The target is a hydrolase from Bacillales.

Target sequence: MGFDILLYGKDNTIVEFYELNQSLHNEIFNANKLWRSYQELRKMSEYYRTDEEYIGSSLINLIEDLKKYKMFISKNKQVEYQEFIDKISNPQIFKISVGSD

Starting minibinder sequence: GPLRPRVTFKPTYETVDAELSEANARRVLGELLKDEQPASTEFEQDSPDSFVLRMFNADGSLLVYARVYAGKDGKTLKIRILRRVEELVPQ

Here is the predicted structure of the unmutated complex.
């Protein structure tokens, strides 16, 4: 818990936020380091130091990275992982910011 | 068209000269949120470097989500407050 993602609508208002808990974050960014091959996904790898913004093509590419990476997520985390993808894939979302600030 | 409610979150960002501790996090959030009227409040340390406070309305909906964490210099607290706002918007 503590990895907050702010979800912005087209008028730049925060319409939602999502807490990416540490358990799911650790599941994604595990020691086998397969996530390093995914250019937008890997930018979120530092739980306490990530400070990223995804808009336009970078948001689209992040969503694609997450979809491709889903095969590496353990079965017991698949539902939670898909909920994360679904949240940021909502067509009303135009930008997300990831991190402490 | 008729108006319908939409929920958004209004952010407030603060920096305070203090070191991170439970006591300082509670004190700073207490002052910044003193005018809020929650039905219930939850406070937790969700990491070594971060505290979270959640305030809820009587119906269980979120009223406030606030995070306090250490600034990079270790001499400041960074605070982010997200307040739930309900707006009426045209359809």
């Amino acid at each position: 818990m503590g990895f907050d993602i702010l979800l912005y609508g087209k008028d730049n208002t925060i319409v939602e936020f999502y807490e990416l808990n540490q358990s799911l974050h650790n599941e994604i960014f595990n020691a086998n380091k397969l996530w390093r091959s995914y250019q937008e996904l890997r930018k979120m790898s530092e739980y306490y130091r990530t400070d990223e913004e995804y808009i336009g093509s970078s948001l689209i590419n992040l969503i694609e990275d997450l979809k491709k990476y889903k095969m590496f997520i353990s079965k017991n985390k698949q539902v939670e992982y898909q909920e994360f993808i679904d949240k940021i894939s909502n067509p009303q979302i135009f930008k997300i910011s990831v991190g402490s600030d | 068209g008729p108006l319908r409610p939409r929920v958004t979150f209004k952010p407030t960002y603060e920096t305070v000269d203090a070191e991170l501790s439970e006591a300082n996090a509670r004190r700073v959030l207490g002052e910044l949120l003193k005018d809020e009227q929650p039905a219930s409040t939850e406070f937790e340390q969700d990491s070594p470097d971060s505290f979270v406070l959640r305030m809820f309305n009587a119906d269980g909906s979120l009223l406030v989500y606030a995070r306090v964490y250490a600034g990079k210099d270790g001499k400041t607290l960074k605070i982010r407050i997200l307040r739930r706002v309900e707006e009426l918007v045209p359809q």

All structures and binding changes described here are computational predictions, not experimental observations.

## Variant 1: F9M+P11Y+D46Y

The starting design was the initial reference. Its F9 made a backbone hydrogen bond to target I14 and packed against I14, V15, E16 and F17. Binder P11 also touched I14, while D46 met target M1 and the G2 backbone. According to the model, the changes greatly decreased binding. No reliable complex emerged, leaving the cause unclear.

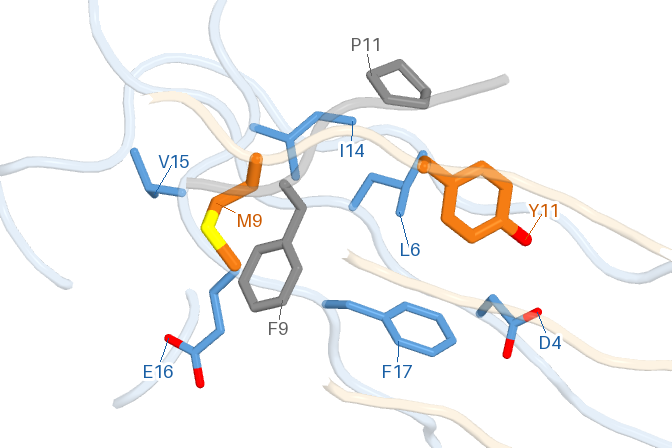
F9M+P11Y near target D4, L6 and I14 to F17, with old side chains gray, new ones orange and target residues blue. Here and below, any dashes link polar atoms that lie close in one sampled model; some don't hold up in repeat predictions, and the text doesn't count them.

## Variant 2: D46N+L62I+R67Y

Besides D46, this altered L62, which rested on target F17, and R67, which touched target G2 and formed a salt bridge with D4. The predicted verdict was much worse binding, without a dependable pose. Tyrosine lacks arginine's positive charge, a plausible liability beside an aspartate.

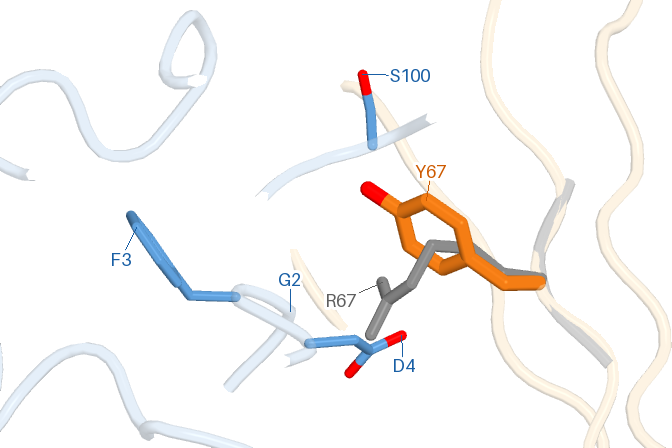
R67Y overlaid on the reference, near target G2, F3, D4 and S100.

## Variant 3: L63K+Y65H+L88E

Binder Y65 packed against target D4, F17 and E19 and hydrogen-bonded to both acids; L63 and L88 made no lasting contact. What followed was a predicted impairment of binding. H65 kept F17 and E19 but lost D4, while binder L82 gained target L6. The two new charges stayed off the interface, although they might have disturbed the binder's fold.

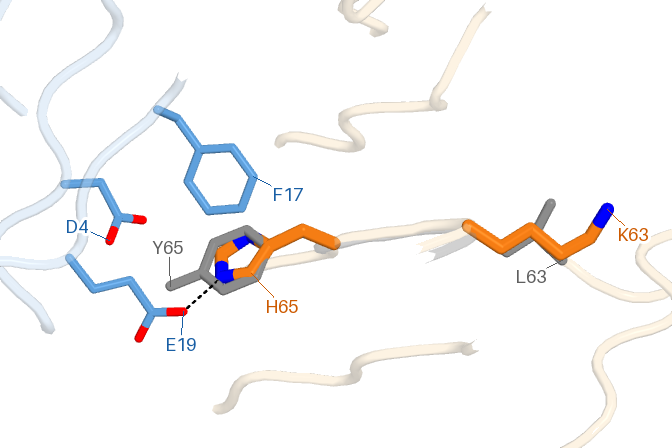
Y65H+L63K near target D4, F17 and E19.

## Variant 4: F9K+R67K+Y69G

Binder F9 lay along target I14 to F17, R67 paired with D4, and Y69 hydrogen-bonded to D101 and the S100 backbone. This binder was predicted to grip far worse and had no settled position. Lysine preserved the charge at 67, but two aromatic rings were gone, probably at a cost in packing.

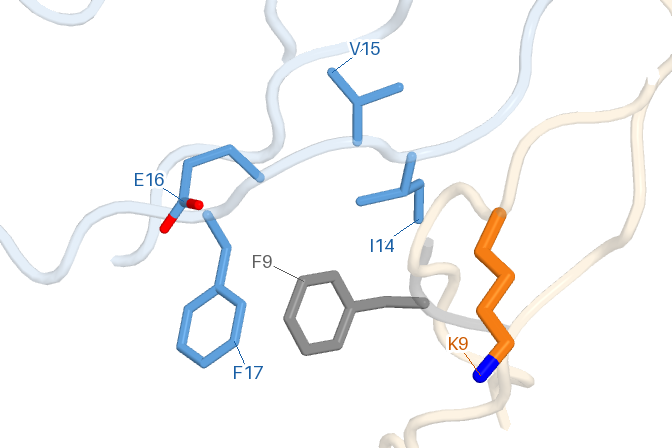
F9K overlaid on the reference, near target I14 to F17.

## Variant 5: R6I+F9Y+R54T

Binder R6 and R54, replaced alongside F9, formed salt bridges with target D11 and E19, respectively. The modeled complex was severely destabilized, its geometry uncertain. Removing two salt bridges could explain this without implicating tyrosine's extra hydroxyl.

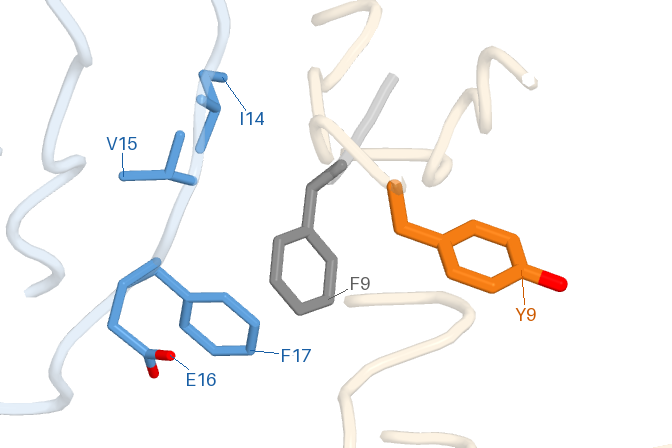
F9Y overlaid on the reference, near target I14 to F17.

## Variant 6: R54W+Y65W+L82I

Binder R54 and Y65 shared target E19, while Y65 and L82 shared F17. Computed binding fell sharply, and no trustworthy arrangement was found. Two bulky tryptophans may have crowded this patch while depriving E19 of its polar partners.

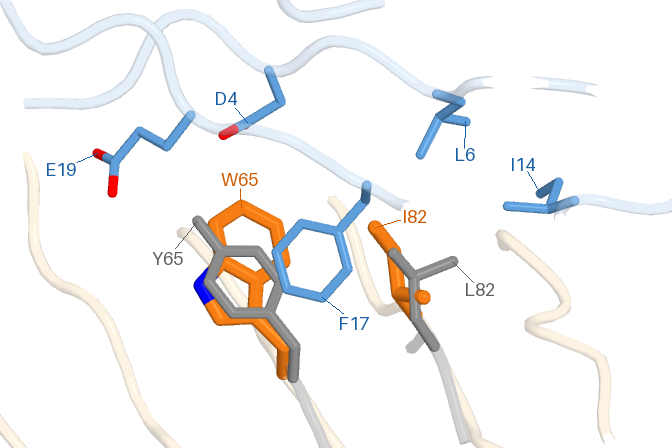
Y65W+L82I near target D4, L6, I14, F17 and E19.

## Variant 7: F9M+Y65D+R67L

Binder F9 and Y65 both touched target F17, and Y65 and R67 both engaged D4. The model indicated a large decrease in binding and could not place the binder reliably. Adding an acid and removing a base near target D4 and E19 likely favored repulsion.

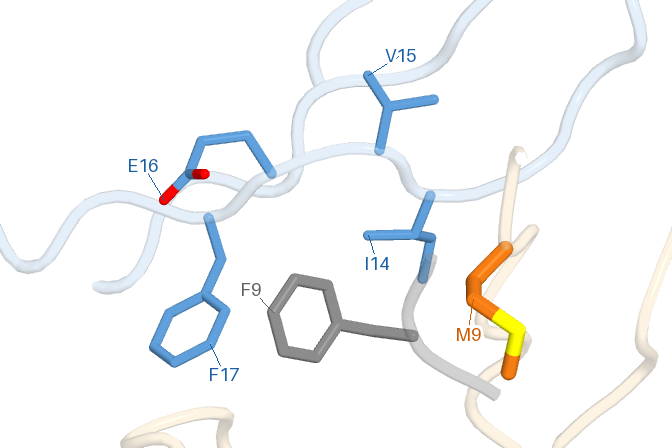
F9M overlaid on the reference, near target I14 to F17.

## Variant 8: P11Y+E44I+D46L

Binder P11 touched target I14, D46 met M1 and G2, and E44 had no regular partner. Predicted binding worsened greatly. With no credible pose, the contacts offered no explanation.

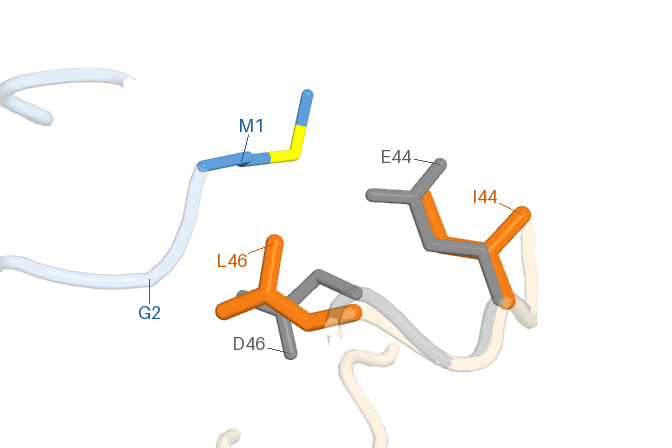
D46L+E44I overlaid on the reference, near target M1 and G2.

## Variant 9: V7A+P11N+R54Y

Binder V7 grazed target V15, P11 rested on I14, and R54 paired with E19. The computed consequence was a severe impairment, with docking unresolved. This third replacement of R54 again removed its charge, suggesting that the salt bridge mattered.

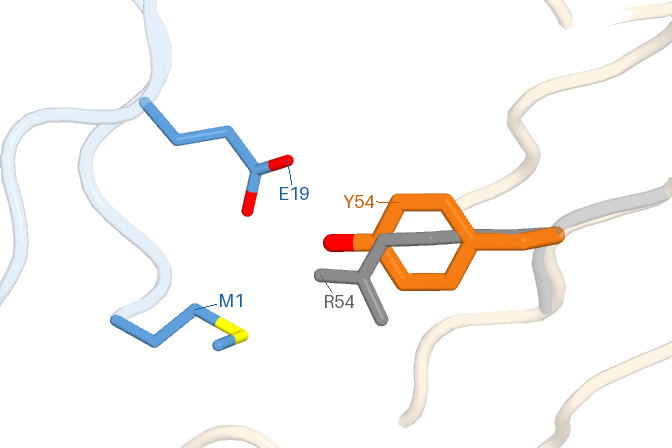
R54Y overlaid on the reference, near target M1 and E19.

## Variant 10: R6N+S47Q+Y65F

Binder R6 paired with target D11, S47 touched Y48, and Y65 hydrogen-bonded to D4 and E19. The expected grip was far weaker, and the pose indeterminate. Both the lost charge at 6 and the lost hydroxyl at 65 were possible causes.

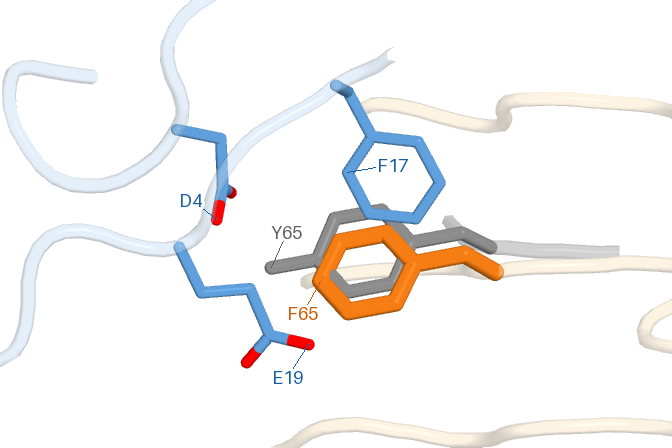
Y65F near target D4, F17 and E19.

## Variant 11: T8V+Y65F+Y69R

Binder T8 brushed target T13 to V15, Y65 bonded to D4 and E19, and Y69 reached S100 and D101. The modeled complex was about as stable as the reference, which was retained. F65 kept its packing without hydrogen bonds, V8 brushed T13 and I14, and R69 touched target M1. Binder R67 gained a salt bridge to E19, and L82 reached L6, perhaps compensating. The hydroxyl at 65 thus seemed dispensable, shifting suspicion in variant 10 toward R6N or S47Q.

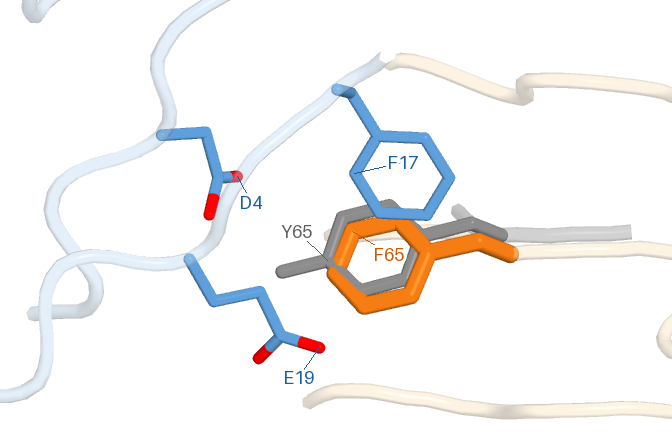
Y65F beside target D4, F17 and E19.

## Variant 12: F9K+Y13E+R67M

Binder Y13 only skimmed target L6, whereas F9 covered I14 to F17 and R67 paired with D4. Predicted binding dropped steeply, with no convincing complex. Methionine offered length without charge, and lysine probably suited the largely hydrophobic patch at 9 poorly.

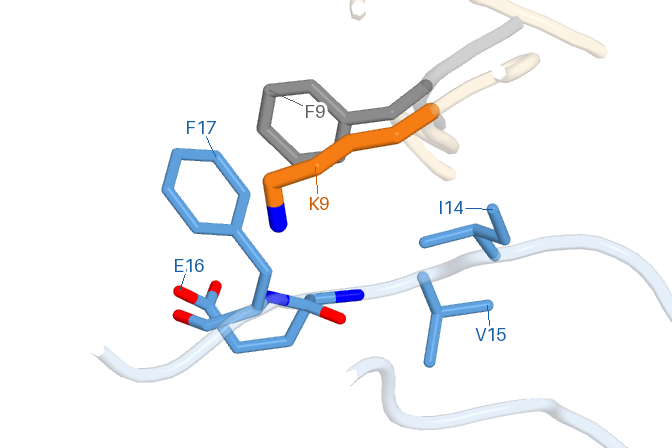
F9K overlaid on the reference, beside target I14 to F17.

## Variant 13: Y65A+R67L+L82V

Binder Y65 and R67 engaged target D4, while Y65 and L82 packed against F17. In the model, binding decreased greatly and the placement became unreliable. All three side chains shrank, likely leaving F17 less covered and D4 short of partners.

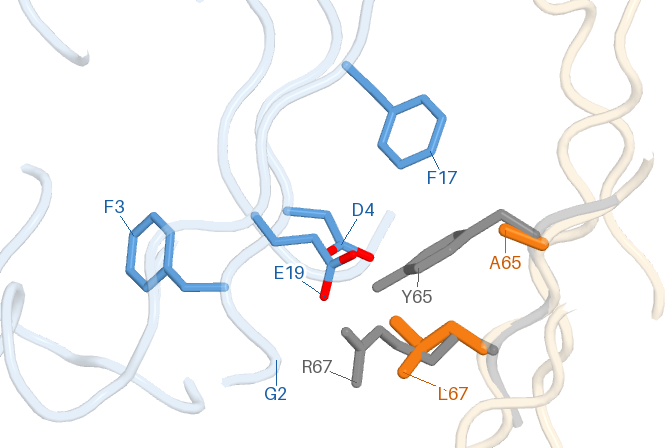
Y65A+R67L overlaid on the reference, near target G2, F3, D4, F17 and E19.

## Variant 14: F9Q+P11H+R80V

Binder F9 and P11 shared target I14, and R80 bonded to D4 and the S100 backbone. The computed verdict was far worse binding, without a well-defined pose. Glutamine could not reproduce phenylalanine's flat, nonpolar surface, and valine may have been too short to reach D4.

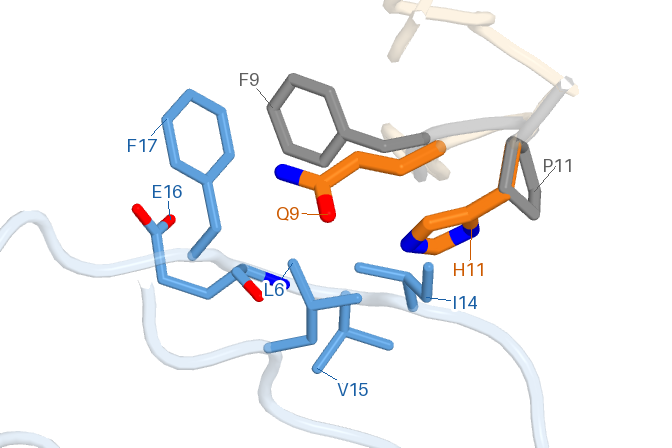
F9Q+P11H overlaid on the reference, near target L6 and I14 to F17.

## Variant 15: P11Q+L62I+Y65H

Binder P11 touched target I14, L62 touched F17, and Y65 spanned D4, F17 and E19. The predicted result was enhanced binding, and all three changes entered the reference. Q11 lightly touched target L6 and I14, I62 kept F17, and binder L82 gained L6.

H65 made the same contacts as in variant 3, so the differing outcomes probably arose from the accompanying changes. Replacing proline may have relaxed the strand carrying F9, but other replacements there had accompanied losses, and the contacts did not explain the gain.

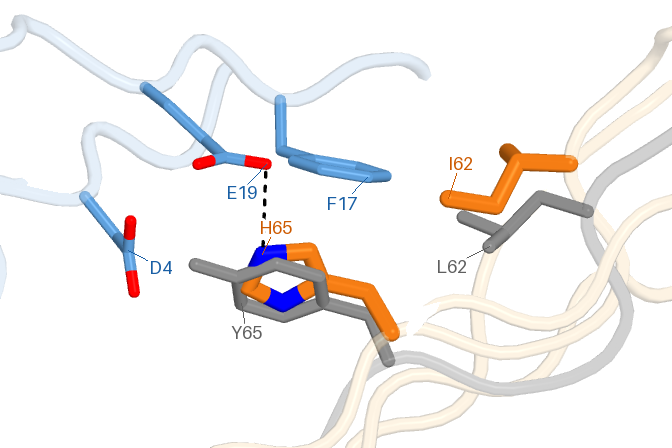
Y65H+L62I near target D4, F17 and E19.

## Variant 16: F9Q+Y69F+L82I

In the new reference, F9 still lay along target I14 to F17, Y69 touched M1, and L82 spanned L6 and F17. This binder was expected to grip much worse and lacked a secure pose. Losing the ring at 9 and moving the branch point at 82 may both have spoiled hydrophobic packing.

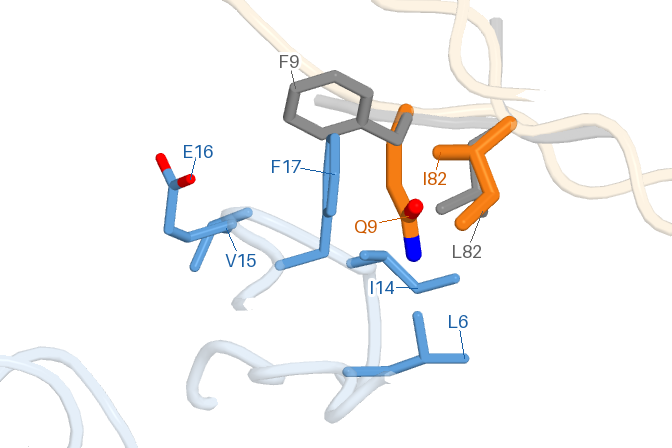
F9Q+L82I overlaid on the reference, near target L6 and I14 to F17.

## Variant 17: F9A+D46S+D49P

Binder F9 retained its contacts, D46 now sat near the like-charged target E19, and D49 grazed M1. The modeled complex was strongly destabilized and poorly defined. Any relief of repulsion at 46 was perhaps outweighed by trimming F9 to a methyl group or stiffening the loop with proline.

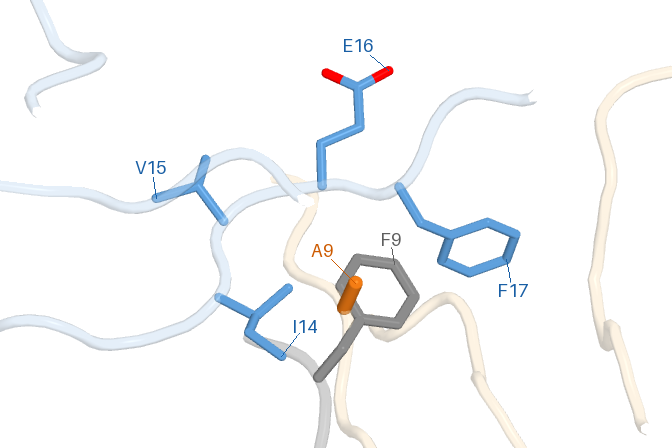
F9A near target I14 to F17.

## Variant 18: L53Q+K78R+R80M

Binder R80 formed a salt bridge with target D4, while L53 and K78 had no persistent contacts. Computed binding increased, and all three changes were carried forward. R78 formed a salt bridge with target D101, M80 packed against D4, and H65 gained packing and a hydrogen bond to D4. Q53 remained off the interface.

Arginine's reach may have secured the extra acid while R67 and H65 satisfied D4. Unlike the valine in variant 14, methionine preserved a long side chain at 80. No single change could be credited.

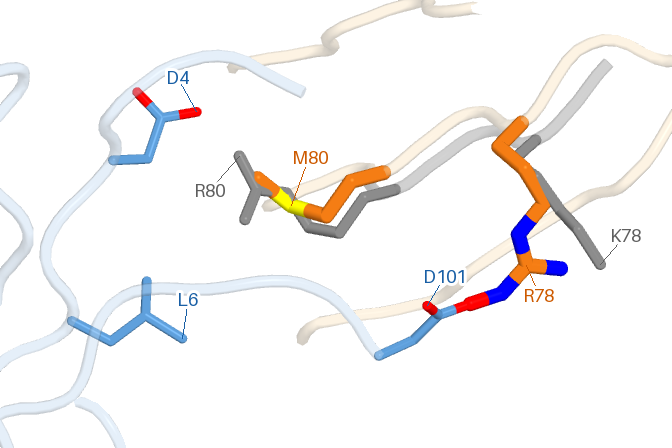
R80M+K78R near target D4, L6 and D101.

## What the target favors

Variant 18 was the best design, with a confidently modeled interface and far better predicted binding than the start. It carried P11Q+L53Q+L62I+Y65H+K78R+R80M.

Final sequence: GPLRPRVTFKQTYETVDAELSEANARRVLGELLKDEQPASTEFEQDSPDSFVQRMFNADGSILVHARVYAGKDGKTLRIMILRRVEELVPQ

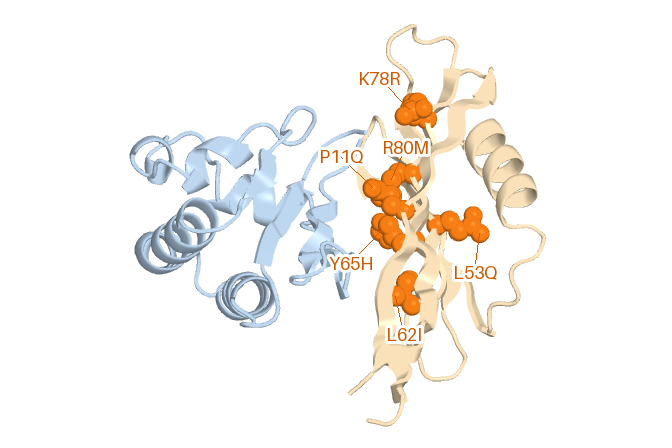
The final complex, with the target pale blue, the binder pale orange and side chains differing from the start as orange spheres.

The predictions favored a hydrophobic center surrounded by positive charge. Binder F9 lay along target I14 to F17, I62 packed on F17, and L82 spanned L6 and F17. Position 65 tolerated histidine, tyrosine or phenylalanine, suggesting a preference for a single aromatic ring. Arginines met the target's acids: R6 with D11, R54 with E19, R67 with D4 and E19, and R78 with D101. Position 80 accepted a long, neutral methionine.

The predictions disfavored replacing F9, R6, R54 or R67, placing isoleucine or valine at 82, and putting alanine, aspartate or tryptophan at 65. Replacements of D46 also accompanied large losses, for reasons its contacts did not reveal. Because changes always came in threes, these preferences remain inferences from combinations.